User: Which surface of this alphaproteobacterial thioredoxin-dependent peroxiredoxin does the minibinder cover?

Target: MLFFYPTDDTETCTKEACAFSEAVPEFDTRGVKLFGLSKDDLTSHGKFIRKYGLKMPLLSDESTSVINAFGSWGEKSLYGRKYMGTDRSTFIIDPQGQVRAEWRKVRIKNHVTEVLTAVTAFQA

Starting binder: SRVDRALRRARRNPSLRPRADILAEYFRERPMSRREREAFLRRMIREFDGDDADFHREILRLL

Predicted starting complex, target first:
Amino acid sequence: MLFFYPTDDTETCTKEACAFSEAVPEFDTRGVKLFGLSKDDLTSHGKFIRKYGLKMPLLSDESTSVINAFGSWGEKSLYGRKYMGTDRSTFIIDPQGQVRAEWRKVRIKNHVTEVLTAVTAFQA
Amino acid sequence: SRVDRALRRARRNPSLRPRADILAEYFRERPMSRREREAFLRRMIREFDGDDADFHREILRLL
């Protein structure tokens, strides 16, 4: 499983990362490995992991090439001015590299539970 | 100013830089006192949610 988030150590991204981190044992029981991904560098990821005790690896995509390939690099707006940024998204990827489920423009409330439910359904 | 310093610090983070640039330009176009800029940031935190509210919280924290 791969989840994309905008920025290390902001309130919303921290809530998402901590919720997934707490669920690592449940994903492990189901044979699912968790990876987070943002465009922050490895130094930033290291600080973020240590600060909150995160139990999954964080991948760095500074060029945004992976984020863009998954369609998660999108146009956003602030005060009527446009900029590009990472759309919060989650992907379940099988051992053959195929995307089996995806969530885009994620709102983090109940998201970890929704992903676990989908994983359980695939394995039923 | 403290706000200008906070924006310079935010620009060092590539994830925050585009919005920090937009906010810096917004403040250049509008004469505002330091207190007015801080009040604007607090208002934006109330009016936005999620990641955009988080951005404005980060600028305020860097003050």

Advisor: It covers the target's strand residues around L78, R81 and Y83, the loop residue Y79, and a patch including P6, T7, T10 to T12, K39 and D40. All structures and outcomes here are computed from models of the complex, not measured.

User: The first variant changes the binder's second helix with E25→T/Y26→M. E25 forms a salt bridge with the target's R81, and Y26 rests against its Y79. What happens?

Advisor: The ranking hardly moves. T25 only grazes R81, while M26 still meets Y79, suggesting that this bridge is dispensable and another hydrophobic side chain can serve at 26.

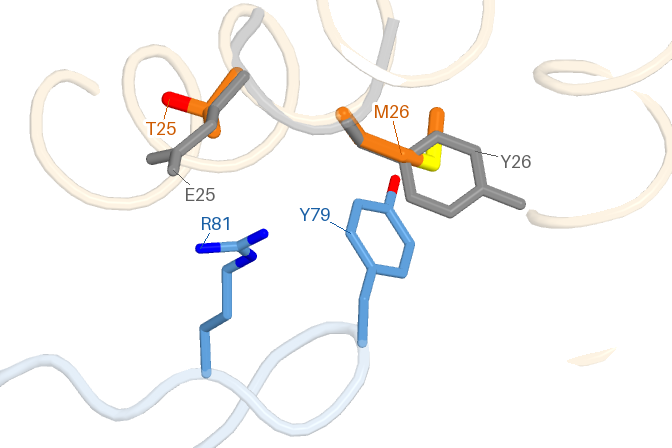
E25→T/Y26→M beside target R81 and Y79, with old side chains gray, new ones orange and target residues blue. Throughout, dashed lines are the polar contacts of just the one model drawn; a bond that most other predictions lack is treated as absent in the text.

User: And P14→K/E25→R/D51→E/D54→E? P14's backbone hydrogen-bonds to target K39, E25 and D51 pair with R81 and R88, and D54 hydrogen-bonds to T12.

Advisor: That is a large predicted loss, with no reliable placement of the binder. The new positive charges may repel K39 and R81, or the longer acids may fit badly.

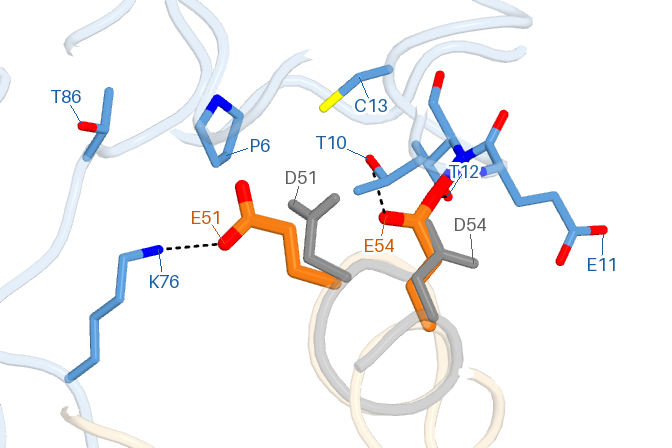
D51→E/D54→E near target P6, T10, E11 and T12.

User: What about L23→M/R57→F, where L23 touches target Y79 and R57 pairs with E11?

Advisor: It ranks about level. M23 keeps the Y79 contact, although binder M44 loses its own, and F57 finds no steady partner. The bridge to E11 appears optional.

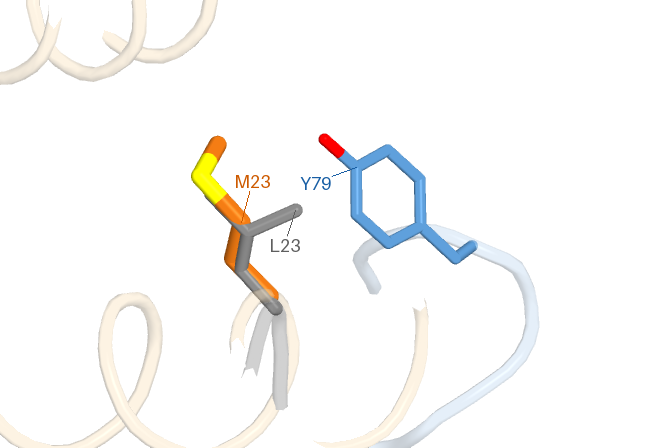
L23→M beside target Y79.

User: In S15→T/G50→A, the serine lies against target T7 and hydrogen-bonds to D40 and P6's backbone, while the glycine brushes T12. How does it fare?

Advisor: It is a predicted gain and becomes the incumbent, the design that subsequent changes build on. T15 hydrogen-bonds to T7 and nestles against T7 and K39; A50 still only brushes T12. Threonine's extra methyl may improve packing, or alanine may steady the fourth helix.

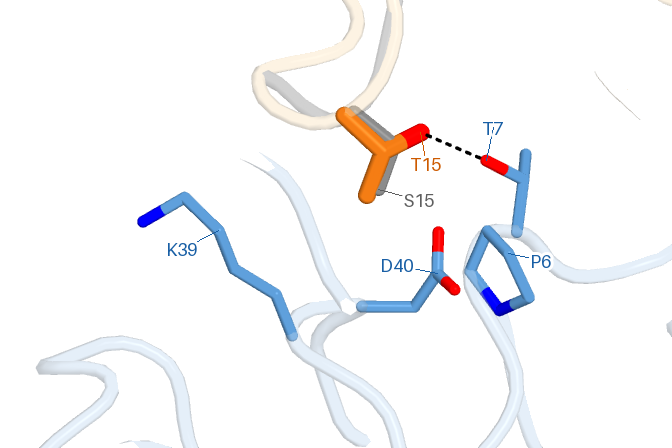
S15→T among target P6, T7, K39 and D40.

User: Next is E25→Q/D49→E/A50→H/R57→S. E25 touches target R81, D49 pairs with R107, A50 grazes T12, and R57 pairs with E11.

Advisor: The calculation disfavors it. E49 keeps its bridge and H50 reaches T12, but Q25 scarcely meets R81 and S57 lets go of E11. Similar losses were tolerated separately, so the contacts leave the cause unclear.

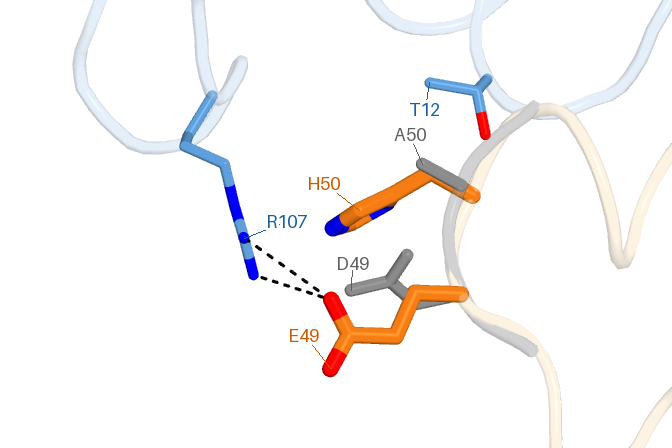
D49→E/A50→H beside target R107 and T12.

User: And P14→Y/A50→G? In the incumbent, these only skim target K39 and T12, respectively.

Advisor: This ranks far worse. Both new residues make backbone hydrogen bonds to those partners, but binder T15 trades its bond to T7 for one to D40, and binder D52 loses its bond to Y83. Proline and alanine may help by restraining the backbone.

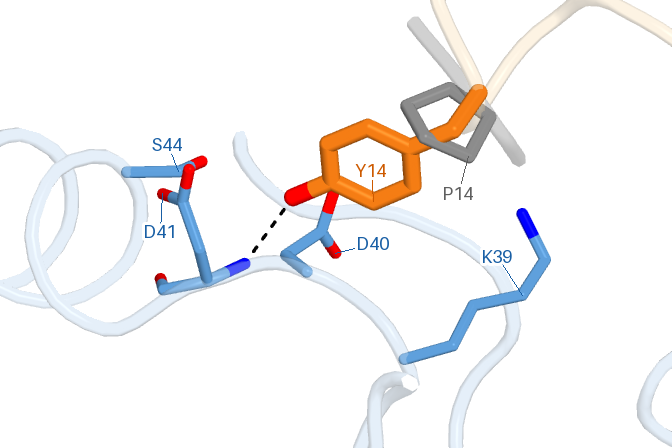
P14→Y near target K39, D40, D41 and S44.

User: What of I22→A/D51→E/D54→E/L62→R? I22 contacts target L78, Y79, R81 and Y83; D51 meets P6 and R88; D54 grips T10 through T12; L62 has no steady partner.

Advisor: It is a much poorer predicted binder, and its pose is uncertain. Shrinking I22 probably hollows out the interface, though the lengthened acids also appeared in an earlier loss.

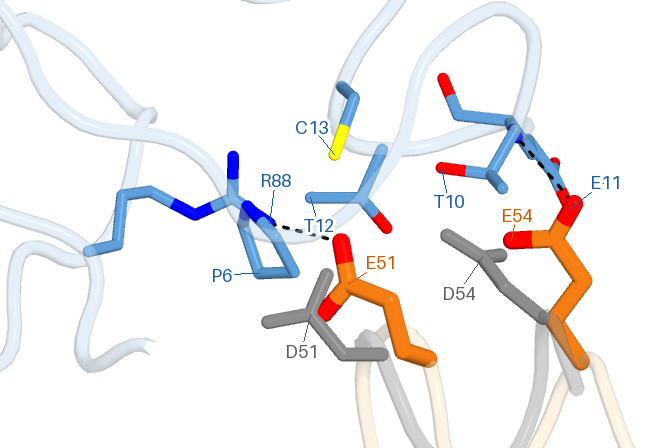
D51→E/D54→E near target P6, T10 to T12 and R88.

User: How about F48→G/D54→Y? F48 covers target L78 and Y79, and D54 hydrogen-bonds to T12's side chain and backbone.

Advisor: It is computed to be highly unfavorable, and no dependable complex emerges. Glycine removes hydrophobic cover, while tyrosine probably cannot reproduce aspartate's compact hydrogen bonding.

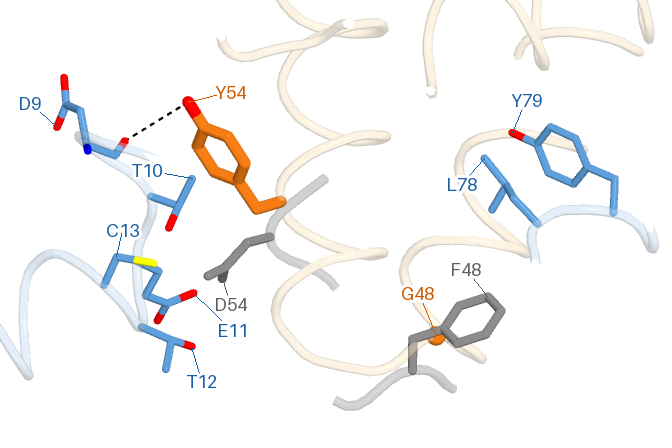
F48→G/D54→Y near target L78, Y79 and T10 to T12.

User: Consider T15→N/Y26→I/D52→F/H56→I. T15, D52 and H56 hydrogen-bond to target T7, Y83 and Y79, respectively, and Y26 leans on Y79.

Advisor: The predicted loss is large, with no trustworthy pose. F52 and I56 cannot make side-chain hydrogen bonds to the tyrosines, a plausible cause, though no change is isolated.

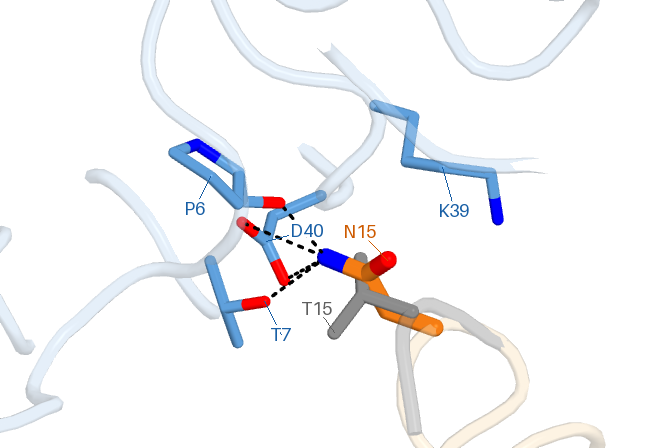
T15→N among target P6, T7, K39 and D40.

User: L23→K/R57→Q replaces the leucine against target Y79 and the arginine paired with E11. What follows?

Advisor: The calculation strongly disfavors it and cannot place the binder with confidence. Since an earlier variant tolerated losing R57, the likelier cause is lysine's charge in the hydrophobic packing around Y79.

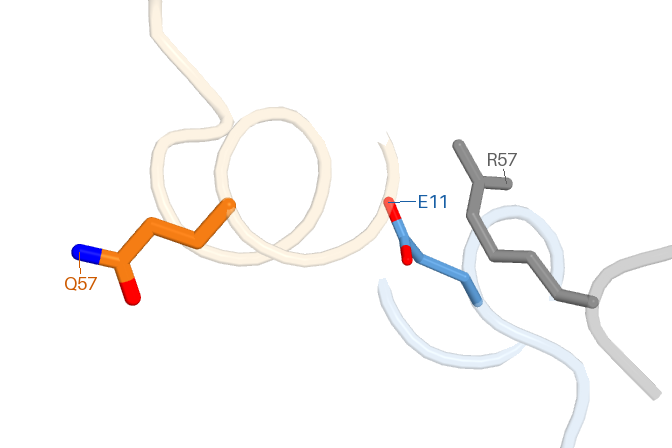
R57→Q beside target E11, with the variant overlaid on the earlier design's pose.

User: And D54→E/F55→L? D54 sits against target T10 through T12, and F55 against L78.

Advisor: It ranks far worse, without a settled pose. Glutamate keeps the charge, but its extra carbon may misalign the bonds to T12. The smaller leucine could contribute too.

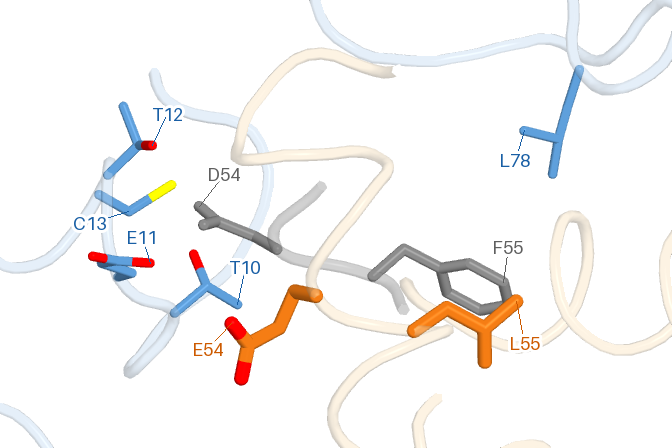
D54→E/F55→L near target T10 to T12 and L78.

User: Then there is R19→Q/F40→H/M44→A/D52→Q. R19 lies on target L78 and Y83, F40 and M44 touch Y79, and D52 hydrogen-bonds to Y83.

Advisor: This better predicted binder takes over as incumbent. Q19 preserves both contacts, H40 adds a hydrogen bond to Y79, and A44 hardly reaches it. Q52 keeps Y83, touches L78 and bonds to S77's backbone. The added hydrogen bonds may explain the gain, which comes despite binder D49 losing its bridge to R107.

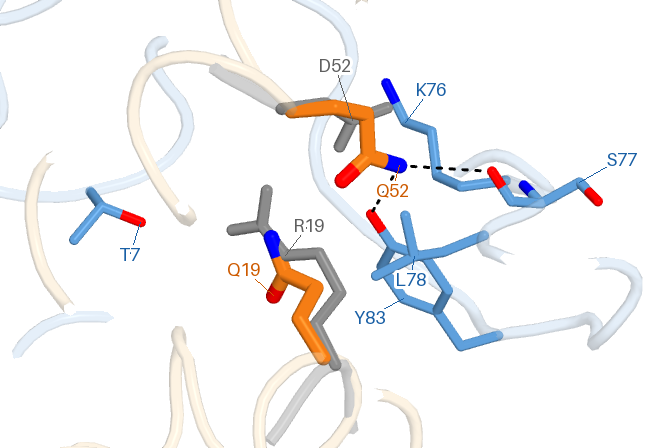
R19→Q/D52→Q near target S77, L78 and Y83.

User: What does L16→V/E25→D/R34→E/F48→L do? L16 touches target T7, E25 touches R81, R34 has no steady partner, and F48 covers L78 and Y79.

Advisor: It is computed to be favorable and becomes the incumbent. D25 forms a salt bridge with R81, L48 keeps only L78, V16 grazes T7, and E34 stays unpaired. Binder T15 switches its hydrogen bond from T7 to D40. The bridge may help, but several contacts shrink, so the gain is not clearly explained.

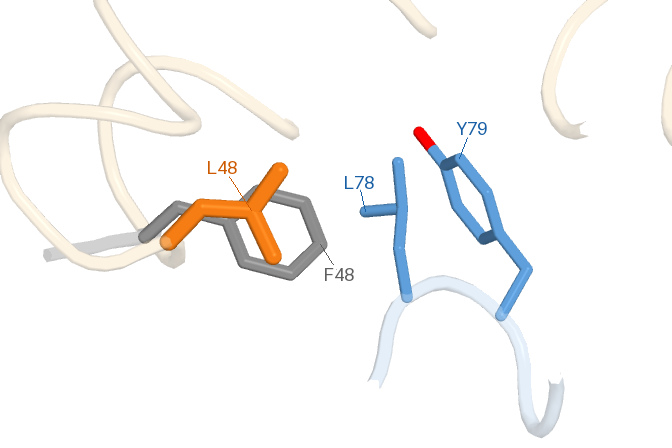
F48→L beside target L78 and Y79.

User: And T15→V/Q19→A/D25→G/E29→I? T15 bonds to target D40, Q19 lies on L78 and Y83, and both acids pair with R81.

Advisor: A large predicted loss results, and the binder's position is unresolved. Losing T15's hydroxyl, Q19's packing and both partners of R81 could each matter.

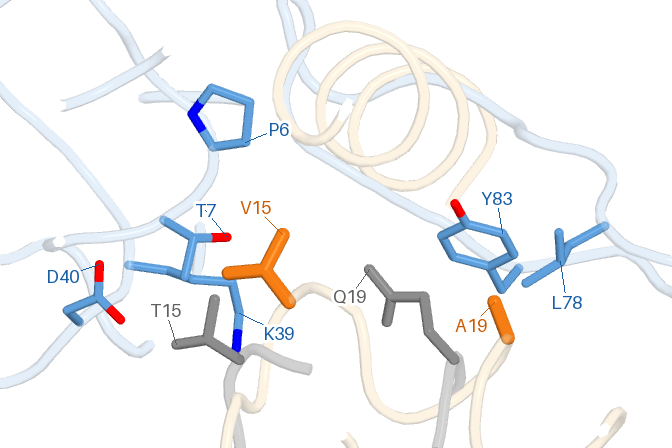
T15→V/Q19→A near target T7, D40, L78 and Y83, with the variant overlaid on the earlier design's pose.

User: Take P14→E/D25→E/A44→W/D54→H. P14 and A44 skim target K39 and Y79, D25 pairs with R81, and D54 bonds to T10 and T12.

Advisor: It ranks much worse. W44 gains packing on Y79, but E14 has no steady partner, E25 only grazes R81, and H54 merely touches T10. Losing D54's hydrogen bonds is a likely contributor.

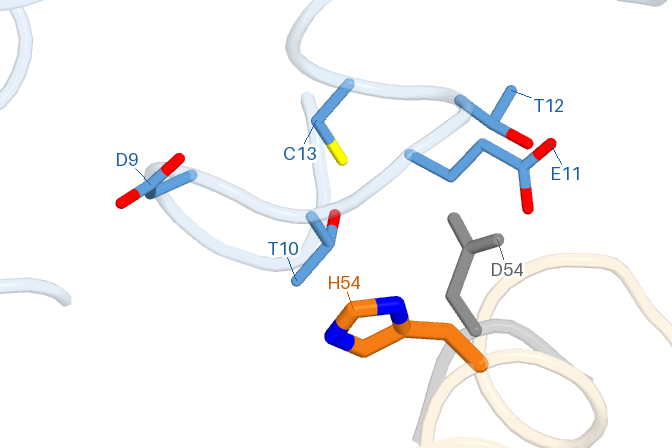
D54→H near target T10, E11 and T12.

User: What about T15→H/Y26→E? T15 contacts target T7, K39 and D40, and Y26 rests on Y79.

Advisor: It is strongly disfavored by the calculation. H15 touches K39 and D40 but loses T7 and the hydrogen bond. E26 still meets Y79 and pairs with R81, while binder D25 loses that bridge. Histidine may be too bulky, and glutamate a poor neighbor for Y79's ring.

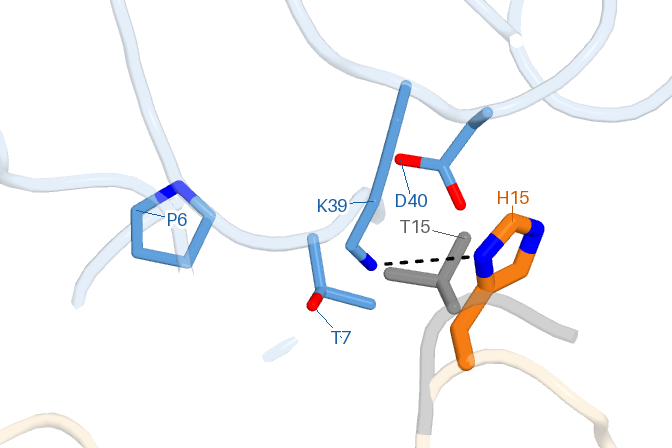
T15→H among target P6, T7, K39 and D40.

User: Which design comes out best?

Advisor: The one carrying S15→T/L16→V/R19→Q/E25→D/R34→E/F40→H/M44→A/F48→L/G50→A/D52→Q ranks far better than the start and has a confidently predicted interface.

Its sequence: SRVDRALRRARRNPTVRPQADILADYFRERPMSEREREAHLRRAIRELDADQADFHREILRLL

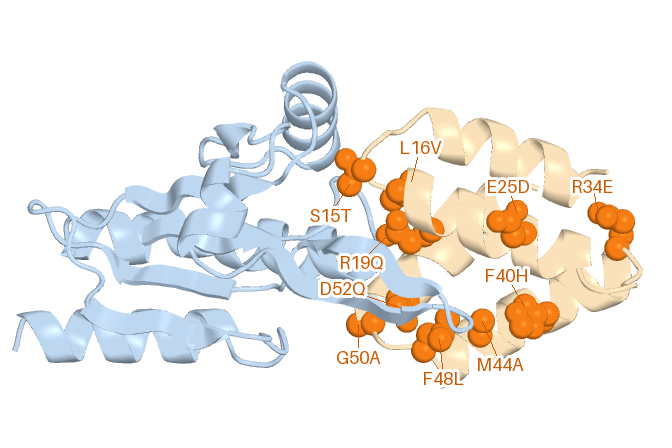
The final complex, with the target pale blue, the binder pale orange and side chains differing from the start as orange spheres.

User: So what does this target want from a binder?

Advisor: The predictions favor hydrophobic cover for target L78, Y79 and Y83, supplied by binder P18, I22, L23, Y26 and L48. Binder H40, Q52 and H56 add hydrogen bonds to the tyrosines and S77's backbone, while D25, E29 and D51 pair with target R81 and R88. On the other patch, they favor a small hydroxyl-bearing residue at binder position 15, facing target T7, K39 and D40, and aspartate at 54, bonded to target T10 and T12.

Every variant replacing D54, T15 or P14 ranks far worse, as do those putting a charge at 23 or 26 or stripping the side chain at 22 or 48. Changes always come in groups, so these are patterns to avoid rather than isolated effects.